# Minibinder substitutions against a cyclic nucleotide-binding domain-containing protein

The target was a cyclic nucleotide-binding domain-containing protein from Bacteroidota.

Target sequence: MKELIAFVEKFGSLNEHEKDIIGSLFKHTLIAKGEYFVECGSISKRIAFVEDGVFRSVYYNKKGDDFTRYFIYEGRFIGDLHNFQLQAPSDDCIEAVTDASIWYIDRENFSTLEQQVSTWPLLISKLYAFVAESKLKMASTMKNLDASERYELFLGHYPGLANRVPLSMLASYLGITASSLSRIRRTTEN

Starting binder: MDFDDYRSPMEAYENADEDLVEELKEAVKELKEAIANGASKEELKKLASKVAILQKKIFGTSF

Folding the sequences together gives this model.
């Protein structure tokens, strides 16, 4: 809970009453490795903050091949916030890559949060801008990099994450083959 | 953009229409300006929704 409050406070100040409201509306649970926080094609019913563990956003094509869109780990929110607010089905699913613990909020409690914490819409707007800007910057930077340079950027931006996820998922995220990533890791670790 | 063929965020970005990418950049800038200027909750929600829609079109996710 401290980490959730600290993350939200990056986007604006919270008084002790507001922190108590947030702490009362989020619930704690465990997610086992390989379980889904959001099942593919289901209505997004929750958003959550990662206390411990690694998740991925994954997309399955019509042939059933999986594609890793991004990783989410400790100190980040998970969920399809847009479709959660719209009560709409999600196009992708959120899978636990490791055993994990989360703080989650359902739609009823999220609505209560917006009513009782008057600054919450502002905080969420800042979060949206931050996430979109971060994705644009990362994609723009990696566009001009070869496979080895993309991997080095990932290592620098996400310390320790490469050793916590399967090689195939990381290769999918970087847009390269698992064989290419295996060679690059061998060279880089030397 | 056919999301069925996406493999990564970089492939989604590389295959996106340049006009759509620029539209997202302008939407983020507009939202940041509205935040800095103390826009109303309703205006912020509208601008944030625009960012979310464009982000989904380009990257396949709204978050």
């Amino acid at each position: 809970m401290k980490e959730l409050i600290a993350f939200v406070e990056k986007f604006g100040s919270l008084n002790e009453h507001e922190k108590d409201i947030i702490g009362s509306l989020f619930k704690h649970t465990l997610i086992a490795k390989g379980e889904y926080f959001v099942e593919c094609g289901s209505i997004s019913k929750r958003i959550a903050f990662v206390e411990d563990g690694v998740f991925r956003s994954v997309y399955y094509n019509k042939k059933g091949d999986d594609f890793t869109r991004y990783f989410i780990y400790e100190g980040r929110f998970i969920g399809d916030l847009h479709n959660f607010q719209l009560q709409a089905p999600s196009d992708d699913c959120i899978e636990a890559v490791t055993d994990a613990s989360i703080w989650y909020i359902d739609r009823e409690n999220f609505s209560t949060l917006e009513q009782q914490v008057s600054t919450w819409p502002l905080l969420i707007s800042k979060l949206y801008a931050f996430v979109a800007e971060s994705k644009l910057k990362m994609a723009s930077t990696m566009k001009n990099l070869d496979a080895s340079e993309r991997y080095e950027l990932f290592l620098g931006h996400y310390p320790g994450l490469a050793n916590r996820v399967p090689l195939s998922m990381l290769a999918s995220y970087l847009g390269i083959t698992a064989s290419s990533l295996s060679r690059i890791r061998r060279t880089t670790e030397n | 953009m056919d999301f069925d063929d996406y493999r990564s965020p970089m492939e989604a970005y590389e295959n996106a229409d340049e006009d759509l990418v620029e539209e997202l950049k302008e939407a983020v800038k507009e939202l940041k300006e509205a935040i800095a200027n103390g826009a109303s909750k309703e205006e912020l929600k509208k601008l944030a929704s625009k960012v979310a829609i464009l982000q989904k079109k380009i990257f396949g996710t709204s978050f």

All structures were predicted, and every binding outcome was computed from their interfaces rather than measured.

## Candidate 1

The binder received asparagine in place of Leu31, arginine in place of Lys32 and proline in place of Ala48. The old residues respectively touched target Ser125 and Ala129, paired with target Glu133, and met target Tyr128. Computed binding went down, so the starting design remained the incumbent. Arg32 kept the salt bridge and Pro48 reached target Ser125 and Tyr128, but Asn31 only grazed its partners. Lost hydrophobic contact or proline strain in the third helix may have been responsible.

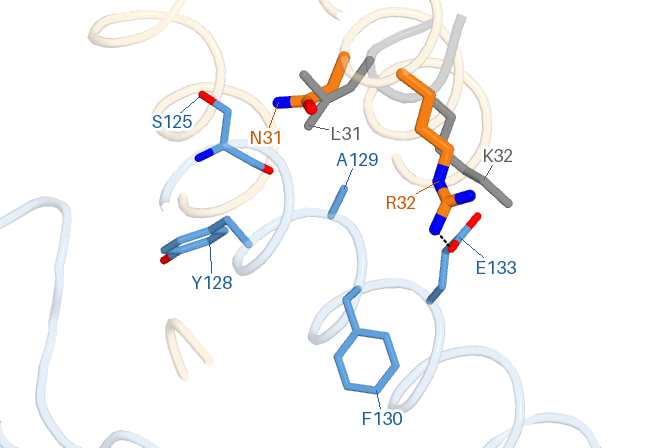
Arginine in place of Lys32 and asparagine in place of Leu31 near target Ser125, Ala129 and Glu133, with old side chains gray, new ones orange and target residues blue. Each close-up shows one of several predicted models, with close polar atoms joined by dashes; the text follows the consensus of the predictions, so the two can differ.

## Candidate 2

Methionine was tried in place of Gln55, a third-helix residue that touched target Ala132 and hydrogen-bonded to target Lys135. A predicted gain made this the incumbent. Met55 lost the hydrogen bond but kept both neighbors and added target Val131, suggesting that this largely nonpolar patch preferred a hydrophobic side chain.

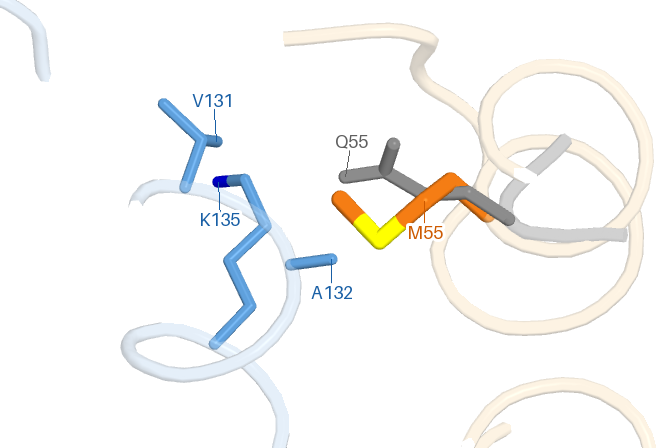
Methionine in place of Gln55, beside target Val131, Ala132 and Lys135.

## Candidate 3

The N-terminal loop took glutamine in place of Tyr6, which rested against target Phe67. Computed binding held steady, and the incumbent stayed. Gln6 merely brushed target Tyr59 and Phe67, so the aromatic contact apparently contributed little here.

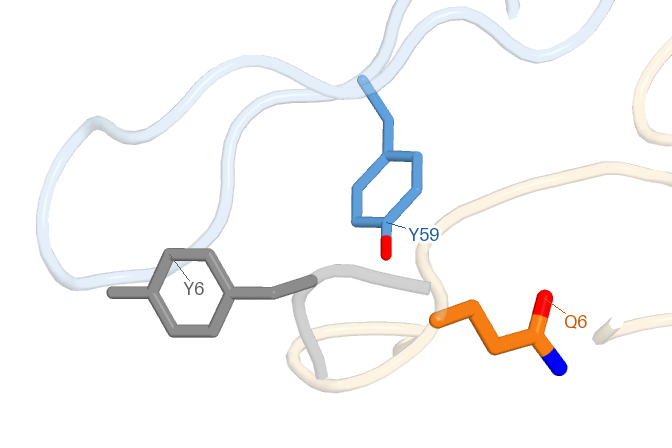
Glutamine in place of Tyr6 near target Tyr59, with the old binder overlaid on the new pose.

## Candidate 4

This candidate had isoleucine in place of Tyr6, methionine in place of Leu31 and glutamine in place of Leu44. Their target partners had been Phe67, the Ser125–Ala129 patch and Leu122, respectively. It was expected to be a weaker binder and was dropped. Ile6 and Gln44 made only faint contact, while Met31 lay against target Tyr128 and Ala129. Disturbing two helical leucines plausibly loosened the fit, though no substitution was isolated.

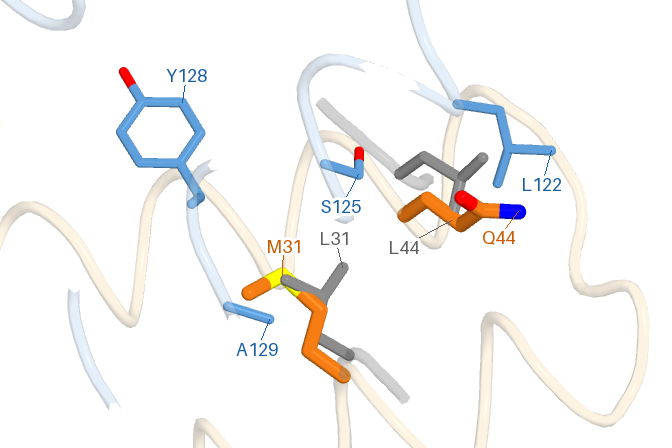
Methionine in place of Leu31 and glutamine in place of Leu44, with target Leu122, Ser125, Tyr128 and Ala129.

## Candidate 5

Glutamine went in place of Phe3, glutamate in place of Lys45 and alanine in place of Phe59. Phe3 had touched target Tyr59, Lys45 had paired with target Glu114, and Phe59 had covered target Lys135, Leu136 and Ala139. Predicted binding was about the same, and none was kept. Gln3 and Ala59 scarcely reached the target, and Glu45 faced a like charge. New contacts from binder Met10 and Tyr13 may have compensated.

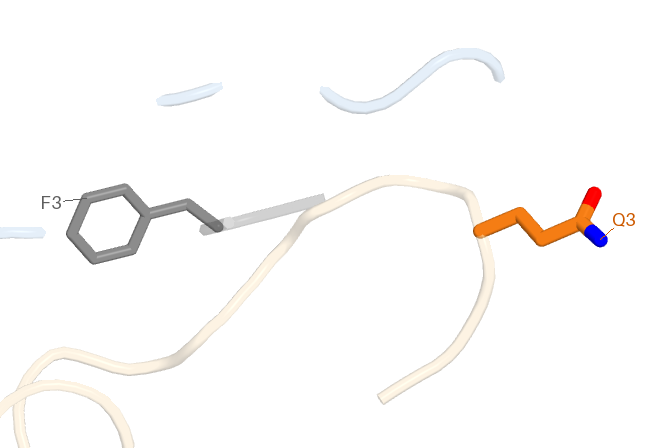
Glutamine in place of Phe3, with the old binder overlaid on the new pose and no target residue near enough to draw.

## Candidate 6

The substitutions were aspartate in place of Glu14 and glutamate in place of Lys32, helical residues salt-bridged to target Arg150 and Glu133, respectively. With computed binding essentially unchanged, the incumbent stood. Asp14 preserved its bridge, whereas Glu32 put two acids together, suggesting that the second bridge was dispensable.

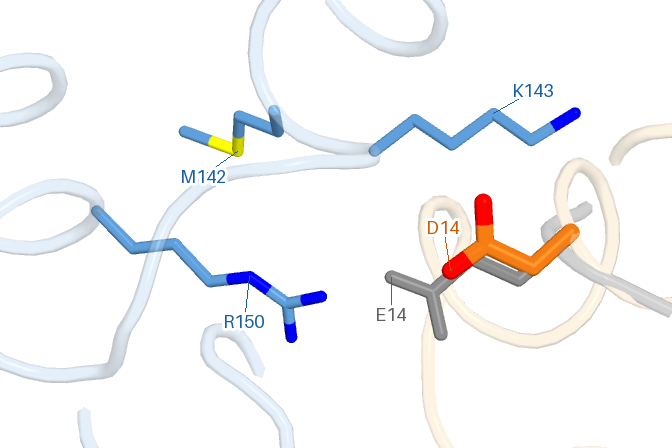
Aspartate in place of Glu14, near target Met142, Lys143 and Arg150.

## Candidate 7

Each helix changed, with isoleucine in place of Tyr13, leucine in place of Ile35 and histidine in place of Ile53. Tyr13 had touched target Ala139; Ile35, target Leu122, Ser125 and Lys126; and Ile53, target His82. Neither gain nor loss was predicted, and the candidate was set aside. All three replacements retained those partners, which probably explained the tolerance.

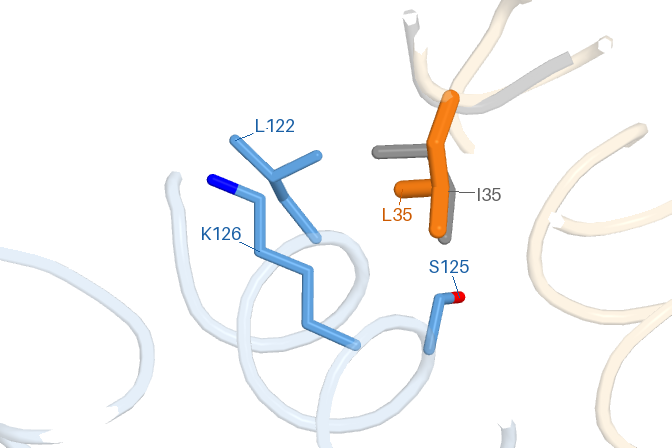
Leucine in place of Ile35, against target Leu122, Ser125 and Lys126.

## Candidate 8

Leucine in place of Phe3 accompanied proline in place of Ile35. Phe3 had leaned on target Tyr59, and Ile35 on target Leu122, Ser125 and Lys126. Computed binding stayed level, leaving the incumbent unchanged. Leu3 kept its partner, while Pro35 retained only target Leu122. Proline may have been tolerable this near the end of the second helix.

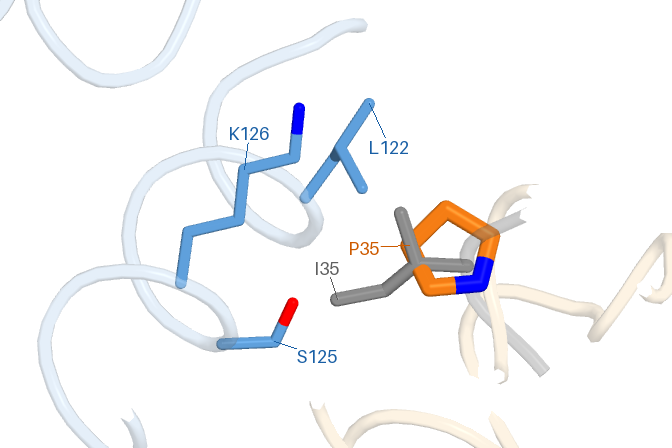
Proline in place of Ile35, with target Leu122, Ser125 and Lys126.

## Candidate 9

The binder took threonine in place of Asp4 and glycine in place of Ser49, which had hydrogen-bonded to target Tyr59 and His82, respectively. It was expected to bind about equally well and was not retained. Both bonds gave way to glancing contact, perhaps at little cost because water competes for such polar groups.

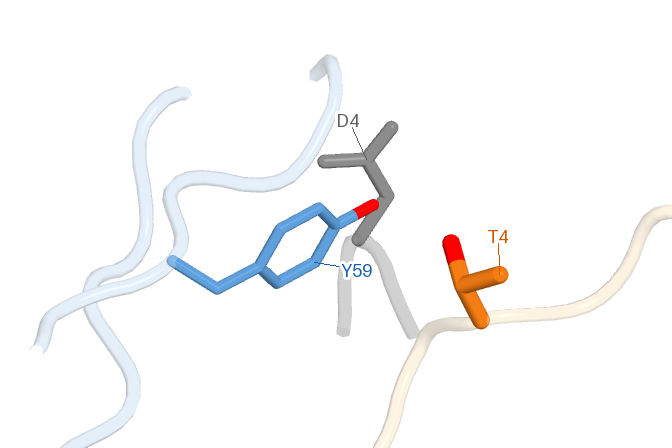
Threonine in place of Asp4 near target Tyr59, with the old binder superimposed on the new pose.

## Candidate 10

Serine stood in place of Lys41, which touched target Pro121 from the start of the third helix. Predicted binding hardly moved, so lysine stayed. Ser41 still reached that proline, suggesting that the contact needed neither length nor charge.

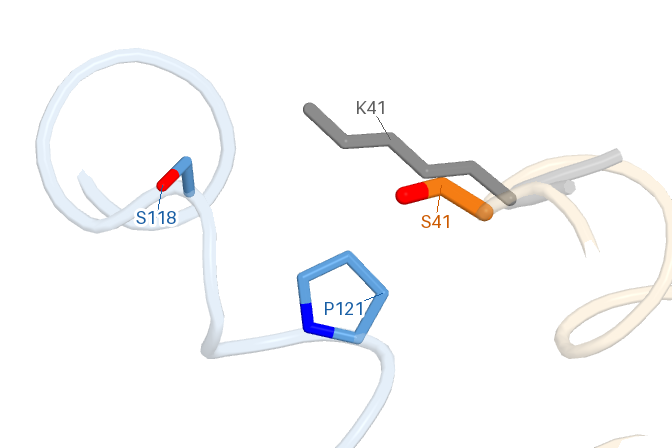
Serine in place of Lys41, beside target Ser118 and Pro121.

## Candidate 11

Both terminal loops received glutamate, in place of Phe3 and of Ser62. Phe3 had touched target Tyr59, and Ser62 had hydrogen-bonded to target Asp80. Computed binding went up, and both substitutions entered the incumbent. Glu3 had no lasting contact. Glu62, despite the nearby negative charge of target Asp80, hydrogen-bonded to target Tyr128 and the backbone of target Leu81 and His82. Backbone amides suit a carboxylate, but the gain could not be assigned to either substitution alone.

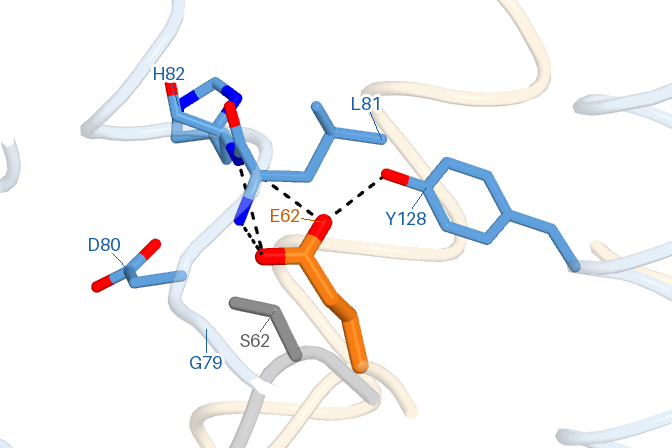
Glutamate in place of Ser62, among target Asp80, Leu81, His82 and Tyr128.

## Candidate 12

Leucine was placed at the C-terminus in place of Phe63, whose ring met target Phe77, Ile78, Gly79 and Leu81. Computed binding was similar, and phenylalanine remained. Leu63 instead contacted target Leu127, Tyr128 and Val131, apparently trading one hydrophobic patch for another.

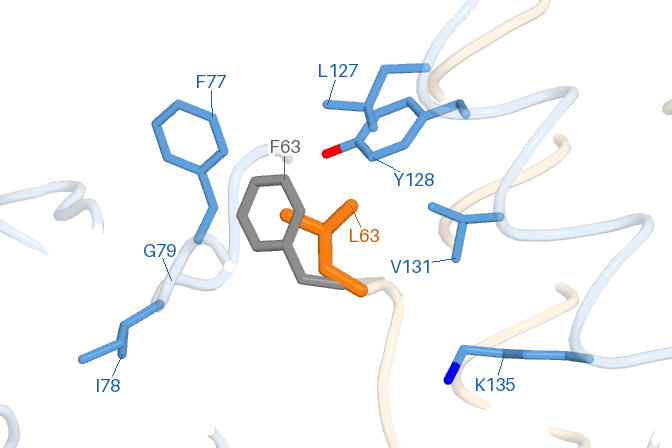
Leucine in place of Phe63, with target Phe77, Ile78, Leu127, Tyr128 and Val131.

## Candidate 13

The C-terminal loop carried valine in place of Thr61, which touched and hydrogen-bonded to target Tyr70. No real change in binding was predicted, and the incumbent held. The similarly shaped Val61 lay against target Tyr70 and Lys135, so the hydroxyl seemed optional.

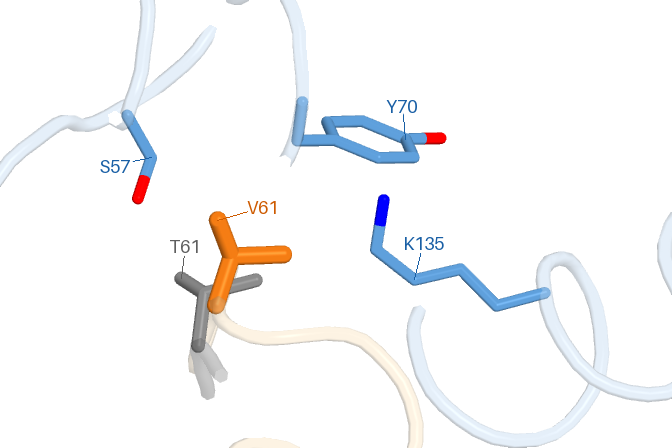
Valine in place of Thr61, near target Ser57, Tyr70 and Lys135.

## Candidate 14

This candidate combined phenylalanine in place of Asp4, aspartate in place of Pro9 and lysine in place of Ala12. Of these, only Pro9, at the start of the first helix, had steady contacts in the incumbent, with target Arg69 and Tyr173. The result was a predicted gain, and all three were carried forward.

Phe4 settled against target Tyr59, Arg69 and Asp91. Asp9 formed a backbone-to-backbone hydrogen bond with target Arg69, hydrogen-bonded to target Tyr173 and touched target Tyr70. Lys12 sat near the like charge of target Arg69. Replacing proline frees a backbone NH, which, along with the new aromatic contact, may have outweighed that repulsion, although the contributions were not separated.

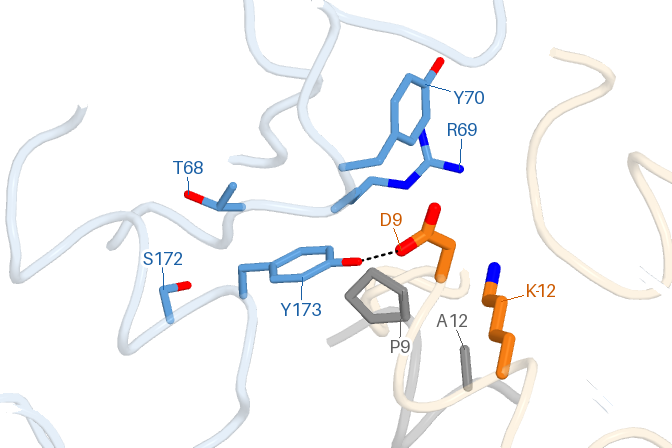
Aspartate in place of Pro9 and lysine in place of Ala12, beside target Arg69, Tyr70 and Tyr173.

## Candidate 15

Lysine went in place of Tyr13, valine in place of Thr61 and methionine in place of Phe63. Tyr13 had hydrogen-bonded to target Lys135 and touched target Met138, Ala139 and Met142. Thr61 had met target Tyr70, and Phe63 target Phe77, Gly79 and Leu81. Computed binding went down, and the incumbent stayed.

The binder shifted, bringing Lys13 near target Tyr59 and the positive Arg69. Val61 met target Asp80, Asp92 and Ile94, and Met63 met target Ile47, Phe77 and Tyr128. All three positions had earlier tolerated nonpolar replacements, making the new charge a plausible but unproven cause.

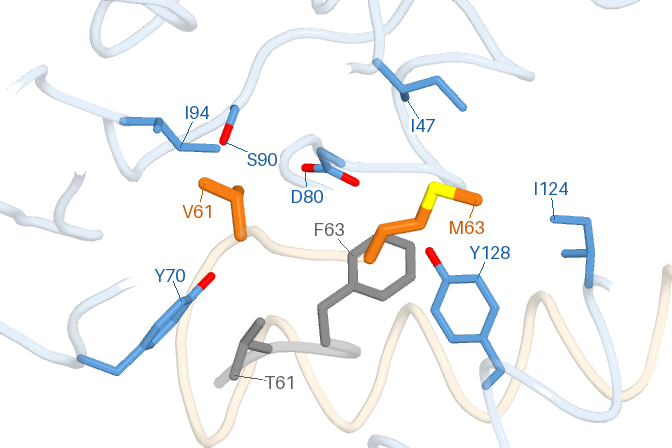
Methionine in place of Phe63 and valine in place of Thr61, with target Ile47, Tyr70, Asp80, Ile94 and Tyr128.

## Candidate 16

Serine returned in place of Glu62, which hydrogen-bonded to target Tyr128 and the backbone of target Leu81 and His82. Predicted binding stayed about level, and glutamate was retained. Ser62 only skimmed that site, while binder Lys56 gained a salt bridge to target Asp92. The glutamate's bonds therefore seemed inessential here, perhaps offset by repulsion from target Asp80.

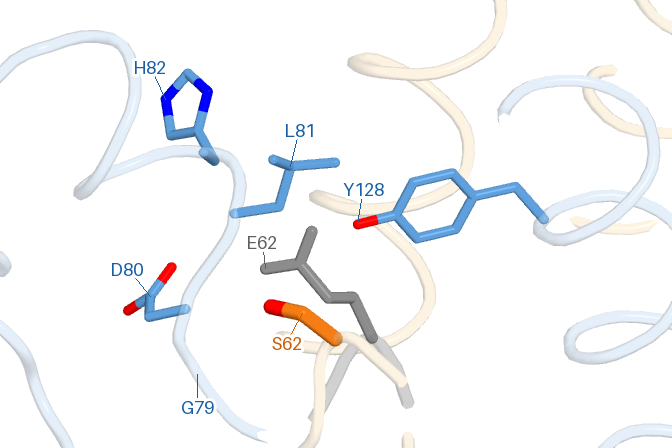
Serine in place of Glu62, near target Asp80, Leu81, His82 and Tyr128.

## Candidate 17

Serine in place of Glu62 was paired with phenylalanine in place of Arg7. Glu62 had bonded to target Leu81, His82 and Tyr128, while the loop residue Arg7 only grazed target Arg69. A predicted loss left the incumbent standing. Phe7 found no stable partner, Ser62 made only light contact, and the binder moved, breaking the hydrogen bonds from its Asp9 to target Arg69 and Tyr173. Since Ser62 alone had been neutral, Phe7 was the likelier cause, possibly by rearranging the loop.

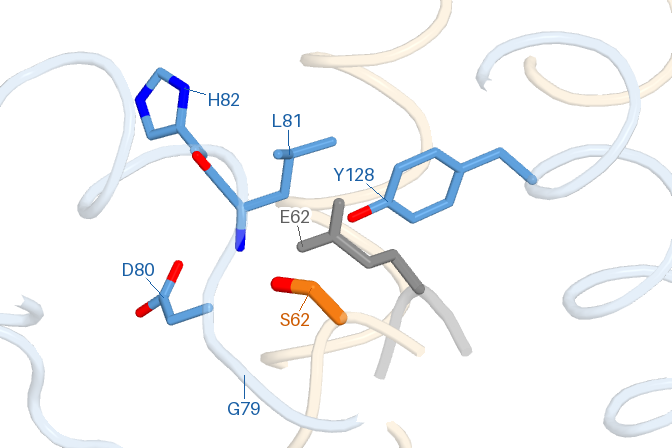
Serine in place of Glu62, with target Gly79, Asp80, Leu81, His82 and Tyr128.

## What the predictions favored

Candidate 14 was the best overall and was expected to be a far stronger binder than the starting design. It carried Glu3, Phe4, Asp9, Lys12, Met55 and Glu62.

Final binder: MDEFDYRSDMEKYENADEDLVEELKEAVKELKEAIANGASKEELKKLASKVAILMKKIFGTEF

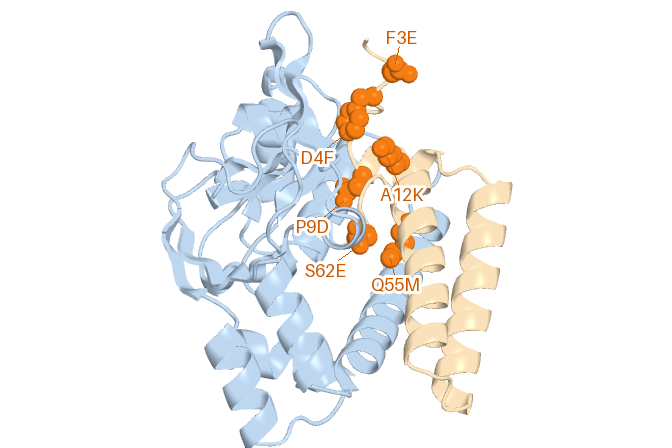
The final complex, with the target pale blue, the binder pale orange and side chains that differ from the start as orange spheres.

The predictions favored a nonpolar binder face along the target's helical stretch from Pro121 to Ala139. The clearest case was binder Met55 against target Val131, Ala132 and Lys135. Binder Leu31, Leu44 and Ala48 extended that face and seemed worth preserving, though they were changed only in combinations. Binder positions 13 and 63 accepted aromatic or branched hydrophobic side chains.

Around target Tyr59, Arg69 and Tyr173, the favored combination included an aromatic residue at binder position 4 and a hydrogen-bonding aspartate at position 9. Binder position 62 accepted glutamate or serine, and the salt bridges from binder Lys32 and Lys45 appeared optional.

The substitutions to avoid, each seen only alongside others in a predicted loss, were chiefly polar residues at binder positions 31 and 44, proline at 48, lysine at 13 and phenylalanine at 7.